Antibody Fv variants against periplasmic monoheme cytochrome c553

A cysteine of the heme attachment motif was the most distinctive residue of the site on the target, periplasmic monoheme cytochrome c553. The site spanned both helices and loops. All structures and outcomes described here were computed predictions, and none was checked by experiment.

Target sequence: MKKLLVLSTLACLSVSAFAADGATLYKKCAVCHGAKADKVYLNKVPALNTLTAAERLQYMKDYAAGKRNAYGQGAIMKINLKGLTEADFKAIEEYIESLKK

Starting design: VH: QVQLVQSGAEVKKPGASVKVSCKASGYTFADYPINWVRQAPGQGLEWMGWIFPLLGFTNYAQKVQGRVTMTADTSTSTAYMDLRSLRSDDTAVYYCARPPQPQSEDDVDVWGQGTTVTVSS VL: DIVMTQTPLSLSVTPGQPASISCKSSQSLVDSAGDTDLYWYLQKPGQPPQLLIYKVSNRYSGVPDRFSGSGSGTDFTLKISRVEAEDVGIYYCMQDNILGKTFGQGTKVEIK

Folding the sequences together gives this model.
Amino acid sequence: MKKLLVLSTLACLSVSAFAADGATLYKKCAVCHGAKADKVYLNKVPALNTLTAAERLQYMKDYAAGKRNAYGQGAIMKINLKGLTEADFKAIEEYIESLKK
Amino acid sequence: QVQLVQSGAEVKKPGASVKVSCKASGYTFADYPINWVRQAPGQGLEWMGWIFPLLGFTNYAQKVQGRVTMTADTSTSTAYMDLRSLRSDDTAVYYCARPPQPQSEDDVDVWGQGTTVTVSS
Amino acid sequence: DIVMTQTPLSLSVTPGQPASISCKSSQSLVDSAGDTDLYWYLQKPGQPPQLLIYKVSNRYSGVPDRFSGSGSGTDFTLKISRVEAEDVGIYYCMQDNILGKTFGQGTKVEIK
Repeated sequence: MKKLLVLSTLACLSVSAFAADGATLYKKCAVCHGAKADKVYLNKVPALNTLTAAERLQYMKDYAAGKRNAYGQGAIMKINLKGLTEADFKAIEEYIESLKK
Repeated sequence: QVQLVQSGAEVKKPGASVKVSCKASGYTFADYPINWVRQAPGQGLEWMGWIFPLLGFTNYAQKVQGRVTMTADTSTSTAYMDLRSLRSDDTAVYYCARPPQPQSEDDVDVWGQGTTVTVSS
Repeated sequence: DIVMTQTPLSLSVTPGQPASISCKSSQSLVDSAGDTDLYWYLQKPGQPPQLLIYKVSNRYSGVPDRFSGSGSGTDFTLKISRVEAEDVGIYYCMQDNILGKTFGQGTKVEIK
């Protein structure tokens, strides 16, 4: 019985590694940031592909938490990220990295 | 030139609704939020909310939540503010504005000319 | 919601003399990126508001250098080094955060 509990803990860790398809999640982002994450939006928002992977992930977390208002875009970004999890942010970030190739 | 041109003055009775329009020109309308700000006679400025036309996102001030709807028509570059269940204390000049998002010199401060809405019995 | 409190609410100034307007927020206006979204507007009689100062201390394009902004955290000040007749009107501070925008009550500046 207690050995099955340990396996359940490992399954929870495995489930936490799954995220929605990053390309599908990114479709909403492309409206402003471009299909290849290479658009400088409003002549001031840097292209996402010029940021580090760590910056993109942290900025999405900060926007979702309502802690970031870079370029005056915090409220818009918070609404756009509503309902997404940290695993979803990671999937989006990994997709953006794949576009640099 | 960046311009915001608003619809004309309105006189309404309590309980009615009013819809003020704000037509934009001289810039990419969809990419910039339109804010609505009102000013009662002899009073200060009160922010009512904004709409982001590209995605239809809205953010309303708590005081008008539930009575206001902001919309945008990107095909005509026109924003609308619809205020329902009007009261006498809704009598004000209503402004649309594209306040700057000042990270660059490209951010311009543009206000419409104002629309007077009078709510009286 | 953030409350913005201006003092004084009315100010009568001899031409050529300085003026100072205080704006206090109910909570810190500094975001996680270190930005402080505090703005100053002037509304001249019969006109819409116009921007003077953005992000605490930056003069908007075309604003004379006699206008300056300062402050941090919750306490902000607009100074006019030499008040001119064209400076008459109502001055507003405004905060802009992700939850919304809030104006102060306004400070009416008149010439003696």

Numbering runs sequentially along each chain. Binder residues are marked VH or VL, and unmarked residues belong to the target. Each variant was made from the best design so far and compared with it.

Taken alone, the VL I98V variant was predicted to bind more tightly than the starting design, and it was kept. The start had no reliable pose, whereas the new valine in CDR-L3 nestled against G66, N69, G74, A75 and K78. Valine is one carbon smaller than isoleucine, which probably suited a patch where glycines brought the target backbone close.

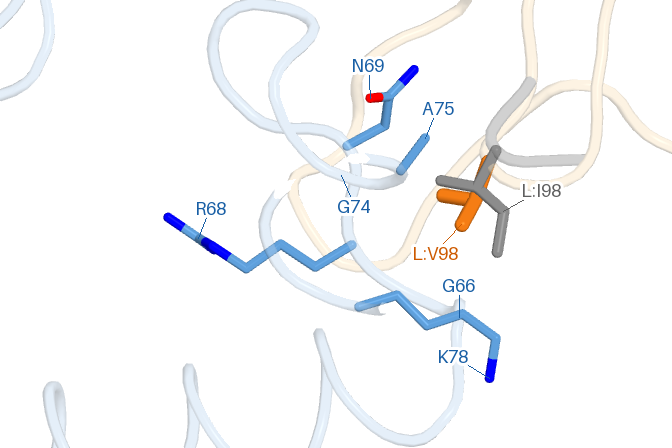
VL I98V near G66, N69, G74, A75 and K78, with the old side chain gray, the new one orange and target residues blue. Here and below, any dashes link polar atoms that lie close in one sampled model; the discussion ignores those that don't recur across predictions.

With VL D31E and VL S32Q on the binder, predicted affinity was about unchanged, and neither mutation was kept. In CDR-L1, VL E31 still touched N69 but lost R68 and the hydrogen bond to the N69 backbone. VL Q32 lay against K67 without the serine's hydrogen bonds. The contacts did not explain why these losses were tolerated.

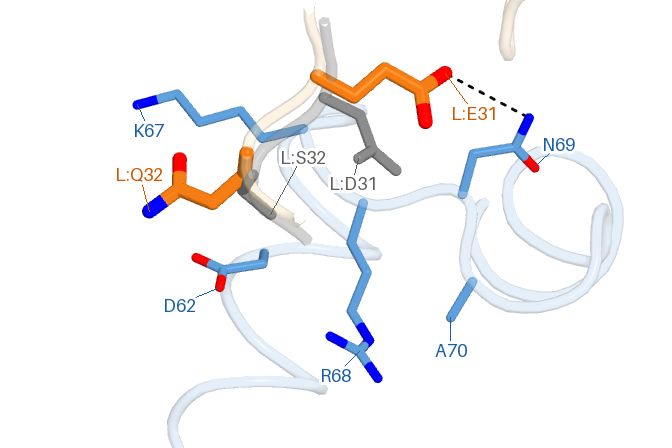
VL D31E and VL S32Q near D62, K67, R68 and N69.

Once VH W50L was made, the modelled interaction was severely undermined, so the tryptophan stayed. Its CDR-H2 ring had covered A75, I76 and I79, and with leucine the binder could not be placed reliably. The smaller side chain probably failed to span this hydrophobic helix surface.

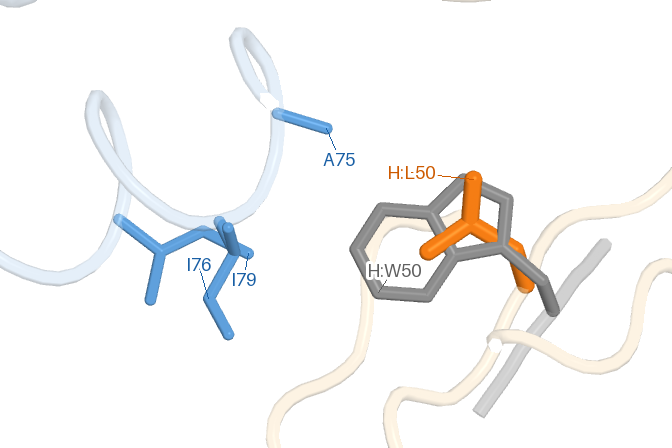
VH W50L beside A75, I76 and I79.

Carrying VH D31V and VL A33D, the binder formed a weaker predicted interaction, and the pair was dropped. VH D31 in CDR-H1 had hydrogen bonded to Y41 and touched L42, while VL A33 in CDR-L1 had rested on R68. A valine side chain cannot make that bond, but the variant's pose was uncertain and neither mutation could be singled out.

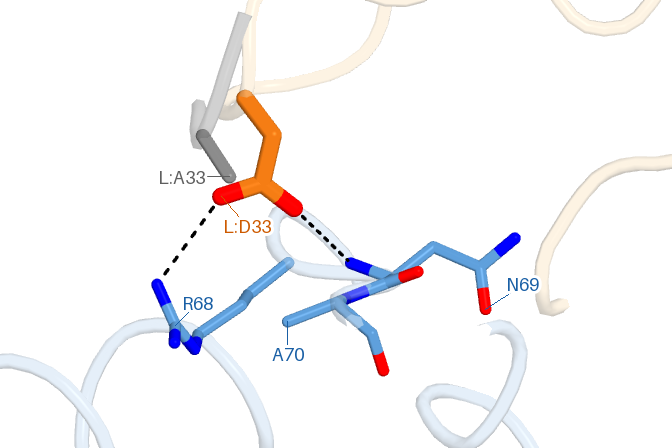
VL A33D near R68, N69 and A70.

The variant with VH Q103D and VH S104T was expected to bind about as tightly as the best design so far, which stayed in place. In CDR-H3, the shorter aspartate only grazed Y71, while threonine met K44 more fully than serine had. VH P102 gained G72 and VH Q101 lost its backbone hydrogen bond to K44, so gains and losses may have cancelled.

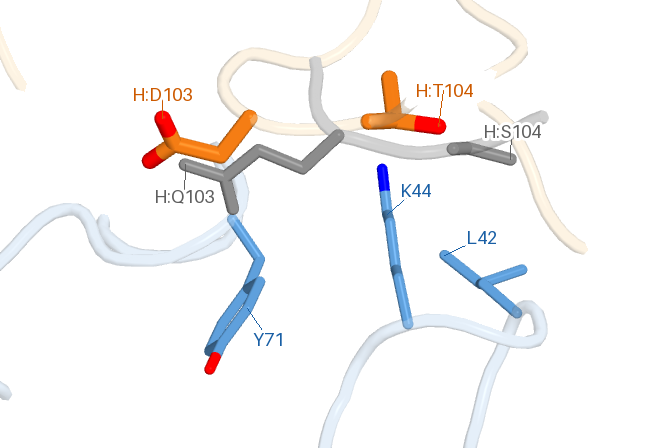
VH S104T and VH Q103D near L42, K44 and Y71.

For VH Q103E, computed affinity roughly matched that of the best design so far, and the mutation was set aside. Glutamine had lain against Y71, whereas glutamate only brushed Y71 and K44. The contact of VH D31 with Y41 and the backbone bond of VH Q101 to K44 also lapsed, apparently at little net cost.

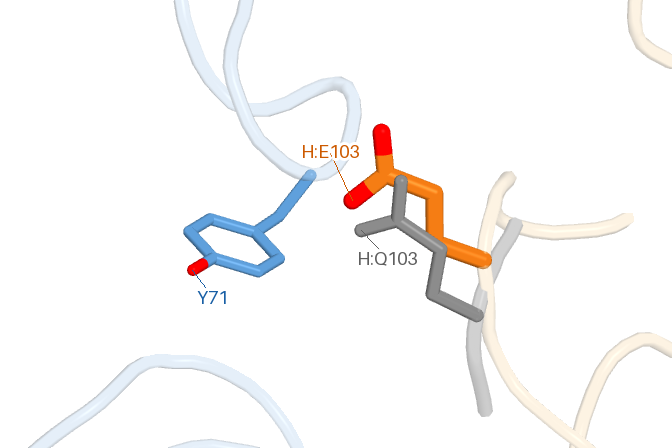
VH Q103E beside Y71.

Once VH L55F and VH F57Y were made, the predicted interaction was strengthened, and both CDR-H2 mutations were carried forward. VH F55 settled onto V31, which leucine had scarcely reached. VH Y57 kept the ring contacts with I76, I79 and N80 and added a hydrogen bond to N80. Fuller hydrophobic contact, the new hydroxyl or both may have helped.

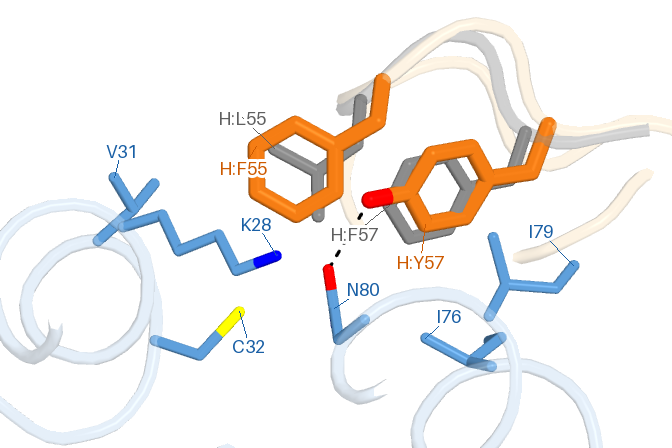
VH F57Y and VH L55F near V31, I76, I79 and N80.

Carrying VH W50L and VL V98F, the binder formed a far weaker modelled interaction and was discarded. VH W50 had lain on A75, and VL V98 against G66, N69, G74 and A75, but no dependable pose remained. Phenylalanine may have crowded the glycine patch, although VH W50L had already been very damaging alone.

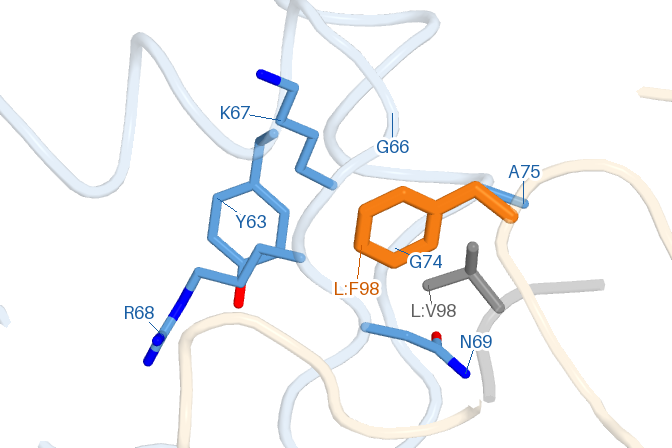
VL V98F near G66, N69, G74 and A75.

Taken together, VH Y57F, VH D107F and VL S32A were predicted to loosen binding greatly, and none was kept. They removed the side-chain groups behind a hydrogen bond to N80, a CDR-H3 salt bridge with K44 and a hydrogen bond to the K67 backbone, respectively. The binder had no settled pose, plausibly because several polar anchors went at once.

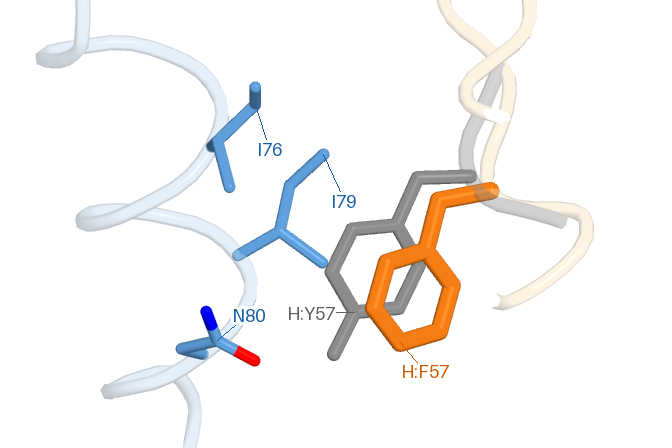
VH Y57F near I76, I79 and N80, with the variant laid onto the earlier design's pose.

With VH D31N, VH L54M and VH Y57F on the binder, predicted affinity decreased, and the set was dropped. VH N31 kept L42 but lost Y41, and VH F57 kept its packing without the hydrogen bond to N80. In CDR-H2, VH M54 reached C32 as well as V31. The lost hydrogen bonds may have outweighed that extra contact.

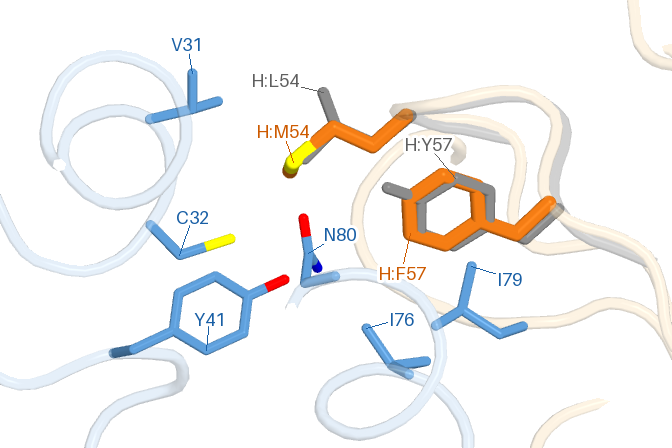
VH Y57F and VH L54M near V31, C32, I76, I79 and N80.

Once VH Y57E and VH D107Y were made, the computed interaction was badly undermined, and both were rejected. No trustworthy pose emerged. The first mutation put a charge where a ring had covered I76 and I79, and the second removed the charge that had paired with K44. Either mismatch could have been responsible.

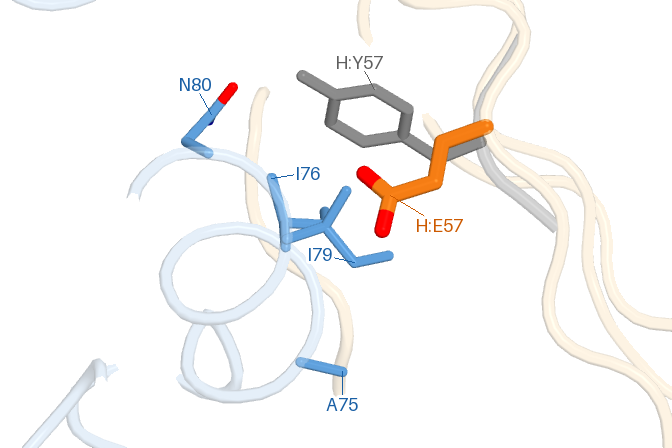
VH Y57E near A75, I76, I79 and N80, with the variant laid onto the earlier design's pose.

Carrying VH Y57F and VL D35F, the binder formed a weaker predicted interaction and was not retained. The VH ring again kept its neighbours but lost the hydrogen bond to N80. In CDR-L1, VL D35 had skimmed N69, A70 and Y71, and phenylalanine skimmed only A70. The result again suggested a role for the tyrosine hydroxyl without isolating it.

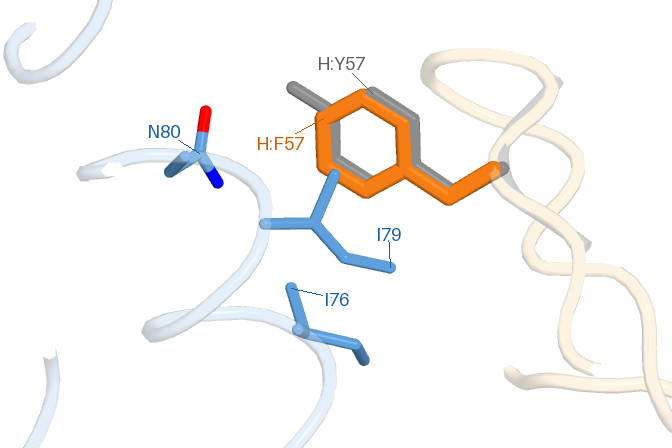
VH Y57F beside I76, I79 and N80.

The variant with VH Q101P and VH Q103E was expected to bind more tightly and became the best design so far. Proline kept the backbone hydrogen bond to K44 and added packing against Y71 and G72, while glutamate stayed on Y71. Nearby, VH S104 gained N43 and a hydrogen bond to the L42 backbone. Since VH Q103E alone had been neutral in an earlier design, proline was the likelier contributor, perhaps by stiffening CDR-H3.

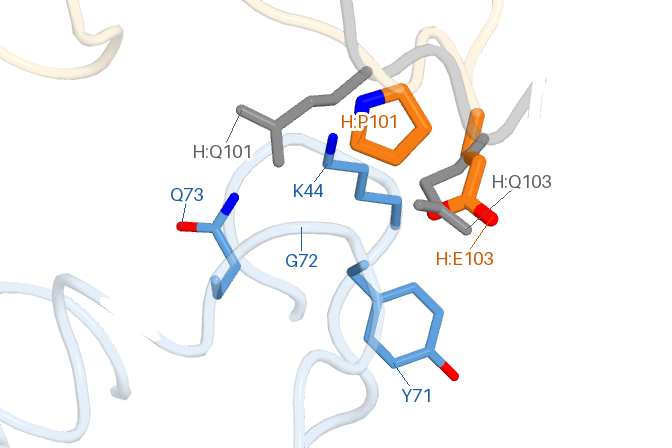
VH Q101P and VH Q103E near K44, Y71 and G72.

With VH Y32L and VH F55Y on the binder, modelled affinity fell sharply, and neither was kept. VH L32 in CDR-H1 still met L42, and VH Y55 held V31 while adding a hydrogen bond to the K28 backbone. These local contacts did not explain the fall. Elsewhere, VH D31 lost Y41 and VH W50 lost I79, hinting that VH had shifted.

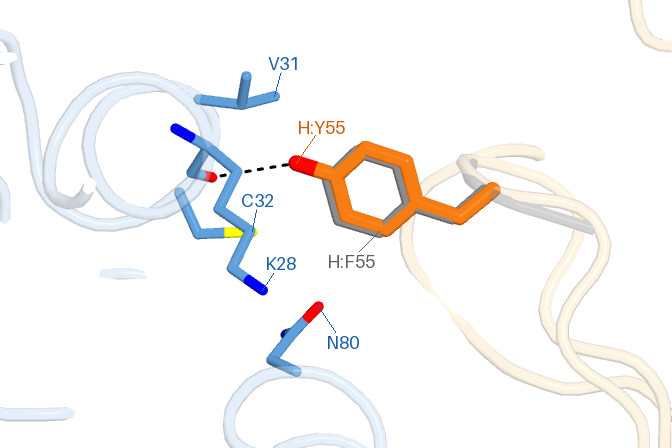
VH F55Y near K28, V31, C32 and N80.

Once VH P100E, VL S32R and VL L99D were made, the predicted interaction was strengthened, and all three were carried forward. VL R32 replaced the serine's hydrogen bond to D62 with a salt bridge and kept the backbone pairing with K67. In CDR-L3, VL D99 formed a salt bridge with K78, where leucine had only packed. In CDR-H3, VH E100 grazed K44, whereas proline had made no lasting contact. Charge complementarity probably helped, though the contributions could not be separated.

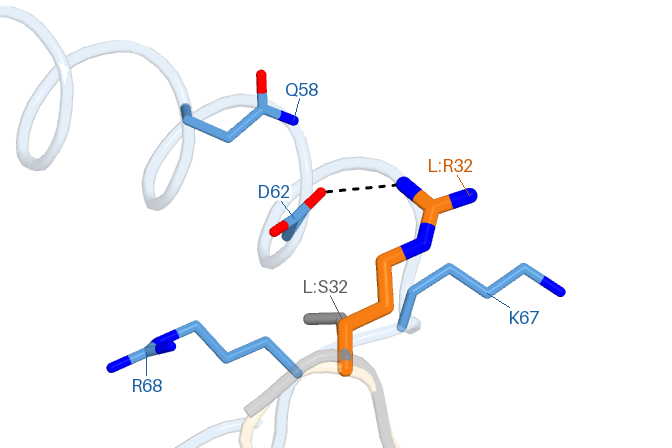
VL S32R near Q58, D62, K67 and R68.

Carrying VH L54N and VL N97H, the binder formed a weaker computed interaction and was set aside. Leucine's packing on V31 gave way to glancing contacts with V31, C32 and Y41, and the CDR-L3 histidine lost a faint contact with N69. VH Y57 also lost I76. A polar amide may have been a poor partner for the hydrophobic V31.

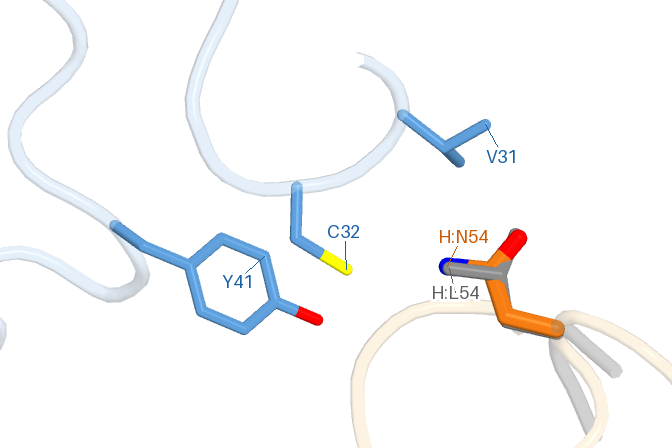
VH L54N beside V31, C32 and Y41.

Taken together, VH Y32M and VH Y57W were predicted to make binding much looser, so both tyrosines stayed. Methionine hardly reached L42, on which the ring had rested. Tryptophan still covered I76, I79 and N80 but lacked the hydrogen bonds that VH Y57 by then made to K28 and N80. A larger ring seemed no substitute for the hydroxyl, although either mutation could have caused the drop.

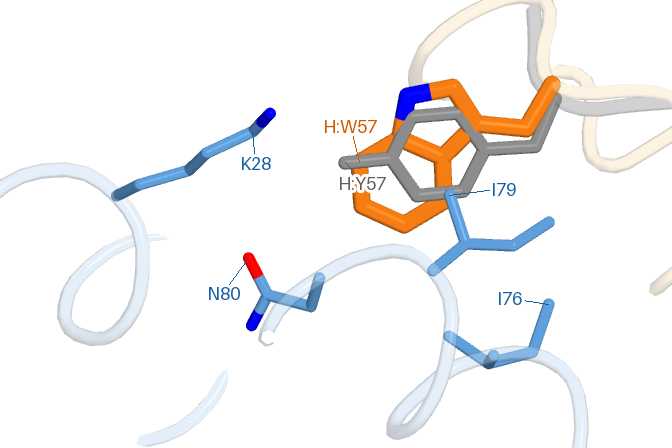
VH Y57W near K28, I76, I79 and N80.

With VH F55L, VL A33D and VL V98I on the binder, predicted affinity decreased greatly, and the set was rejected. VH L55 lost K28 and only brushed V31 and N80, while VL I98 gained R68 but lost K78. VL D33 formed a salt bridge with R68, yet VL D31 lost both R68 and its hydrogen bond to the N69 backbone. The new charge pair may have displaced existing contacts.

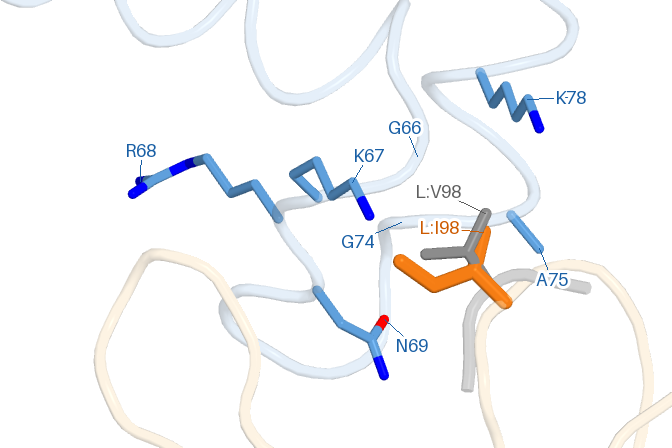
VL V98I near G66, R68, N69, G74, A75 and K78.

The best design overall combined VH L55F, VH F57Y, VH P100E, VH Q101P and VH Q103E with VL S32R, VL I98V and VL L99D. It had a confidently modelled interface and was predicted to bind far better than the start.

Final design: VH: QVQLVQSGAEVKKPGASVKVSCKASGYTFADYPINWVRQAPGQGLEWMGWIFPLFGYTNYAQKVQGRVTMTADTSTSTAYMDLRSLRSDDTAVYYCARPEPPESEDDVDVWGQGTTVTVSS VL: DIVMTQTPLSLSVTPGQPASISCKSSQSLVDRAGDTDLYWYLQKPGQPPQLLIYKVSNRYSGVPDRFSGSGSGTDFTLKISRVEAEDVGIYYCMQDNVDGKTFGQGTKVEIK

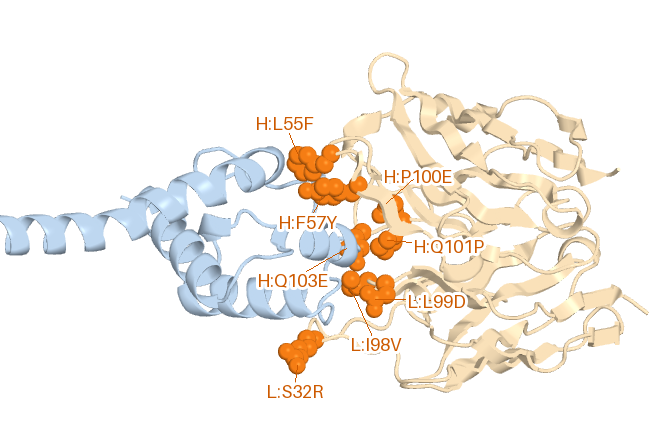
The final complex, with the target pale blue, the binder pale orange and side chains that differ from the start as orange spheres.

The predictions favored hydrophobic side chains of suitable size against the target's helices. Single mutations gave the clearest evidence: a large ring at VH W50 by A75, and a compact valine at VL V98 against G66 and G74. Combined mutations supported a hydroxyl-bearing ring at VH Y57, covering I76 and I79 and bonding to K28 and N80, and nonpolar VH L54 and VH F55 on V31. Against the loops, they supported an aromatic VH Y32 on L42 and a proline at VH P101 by G72.

Around this packing, the predictions favored opposite charges, with VH D107 at K44, VL D99 at K78 and VL R32 at D62. VH E103 and VH S104 occupied positions that tolerated modest polar substitutions. The changes to avoid were shrinking VH W50 or enlarging VL V98 and, less certainly, replacing VH Y32, VH Y57 or VH D107, adding polarity beside V31, or making VL A33 acidic. An added hydrogen bond or salt bridge did not ensure better predicted binding when other contacts were lost.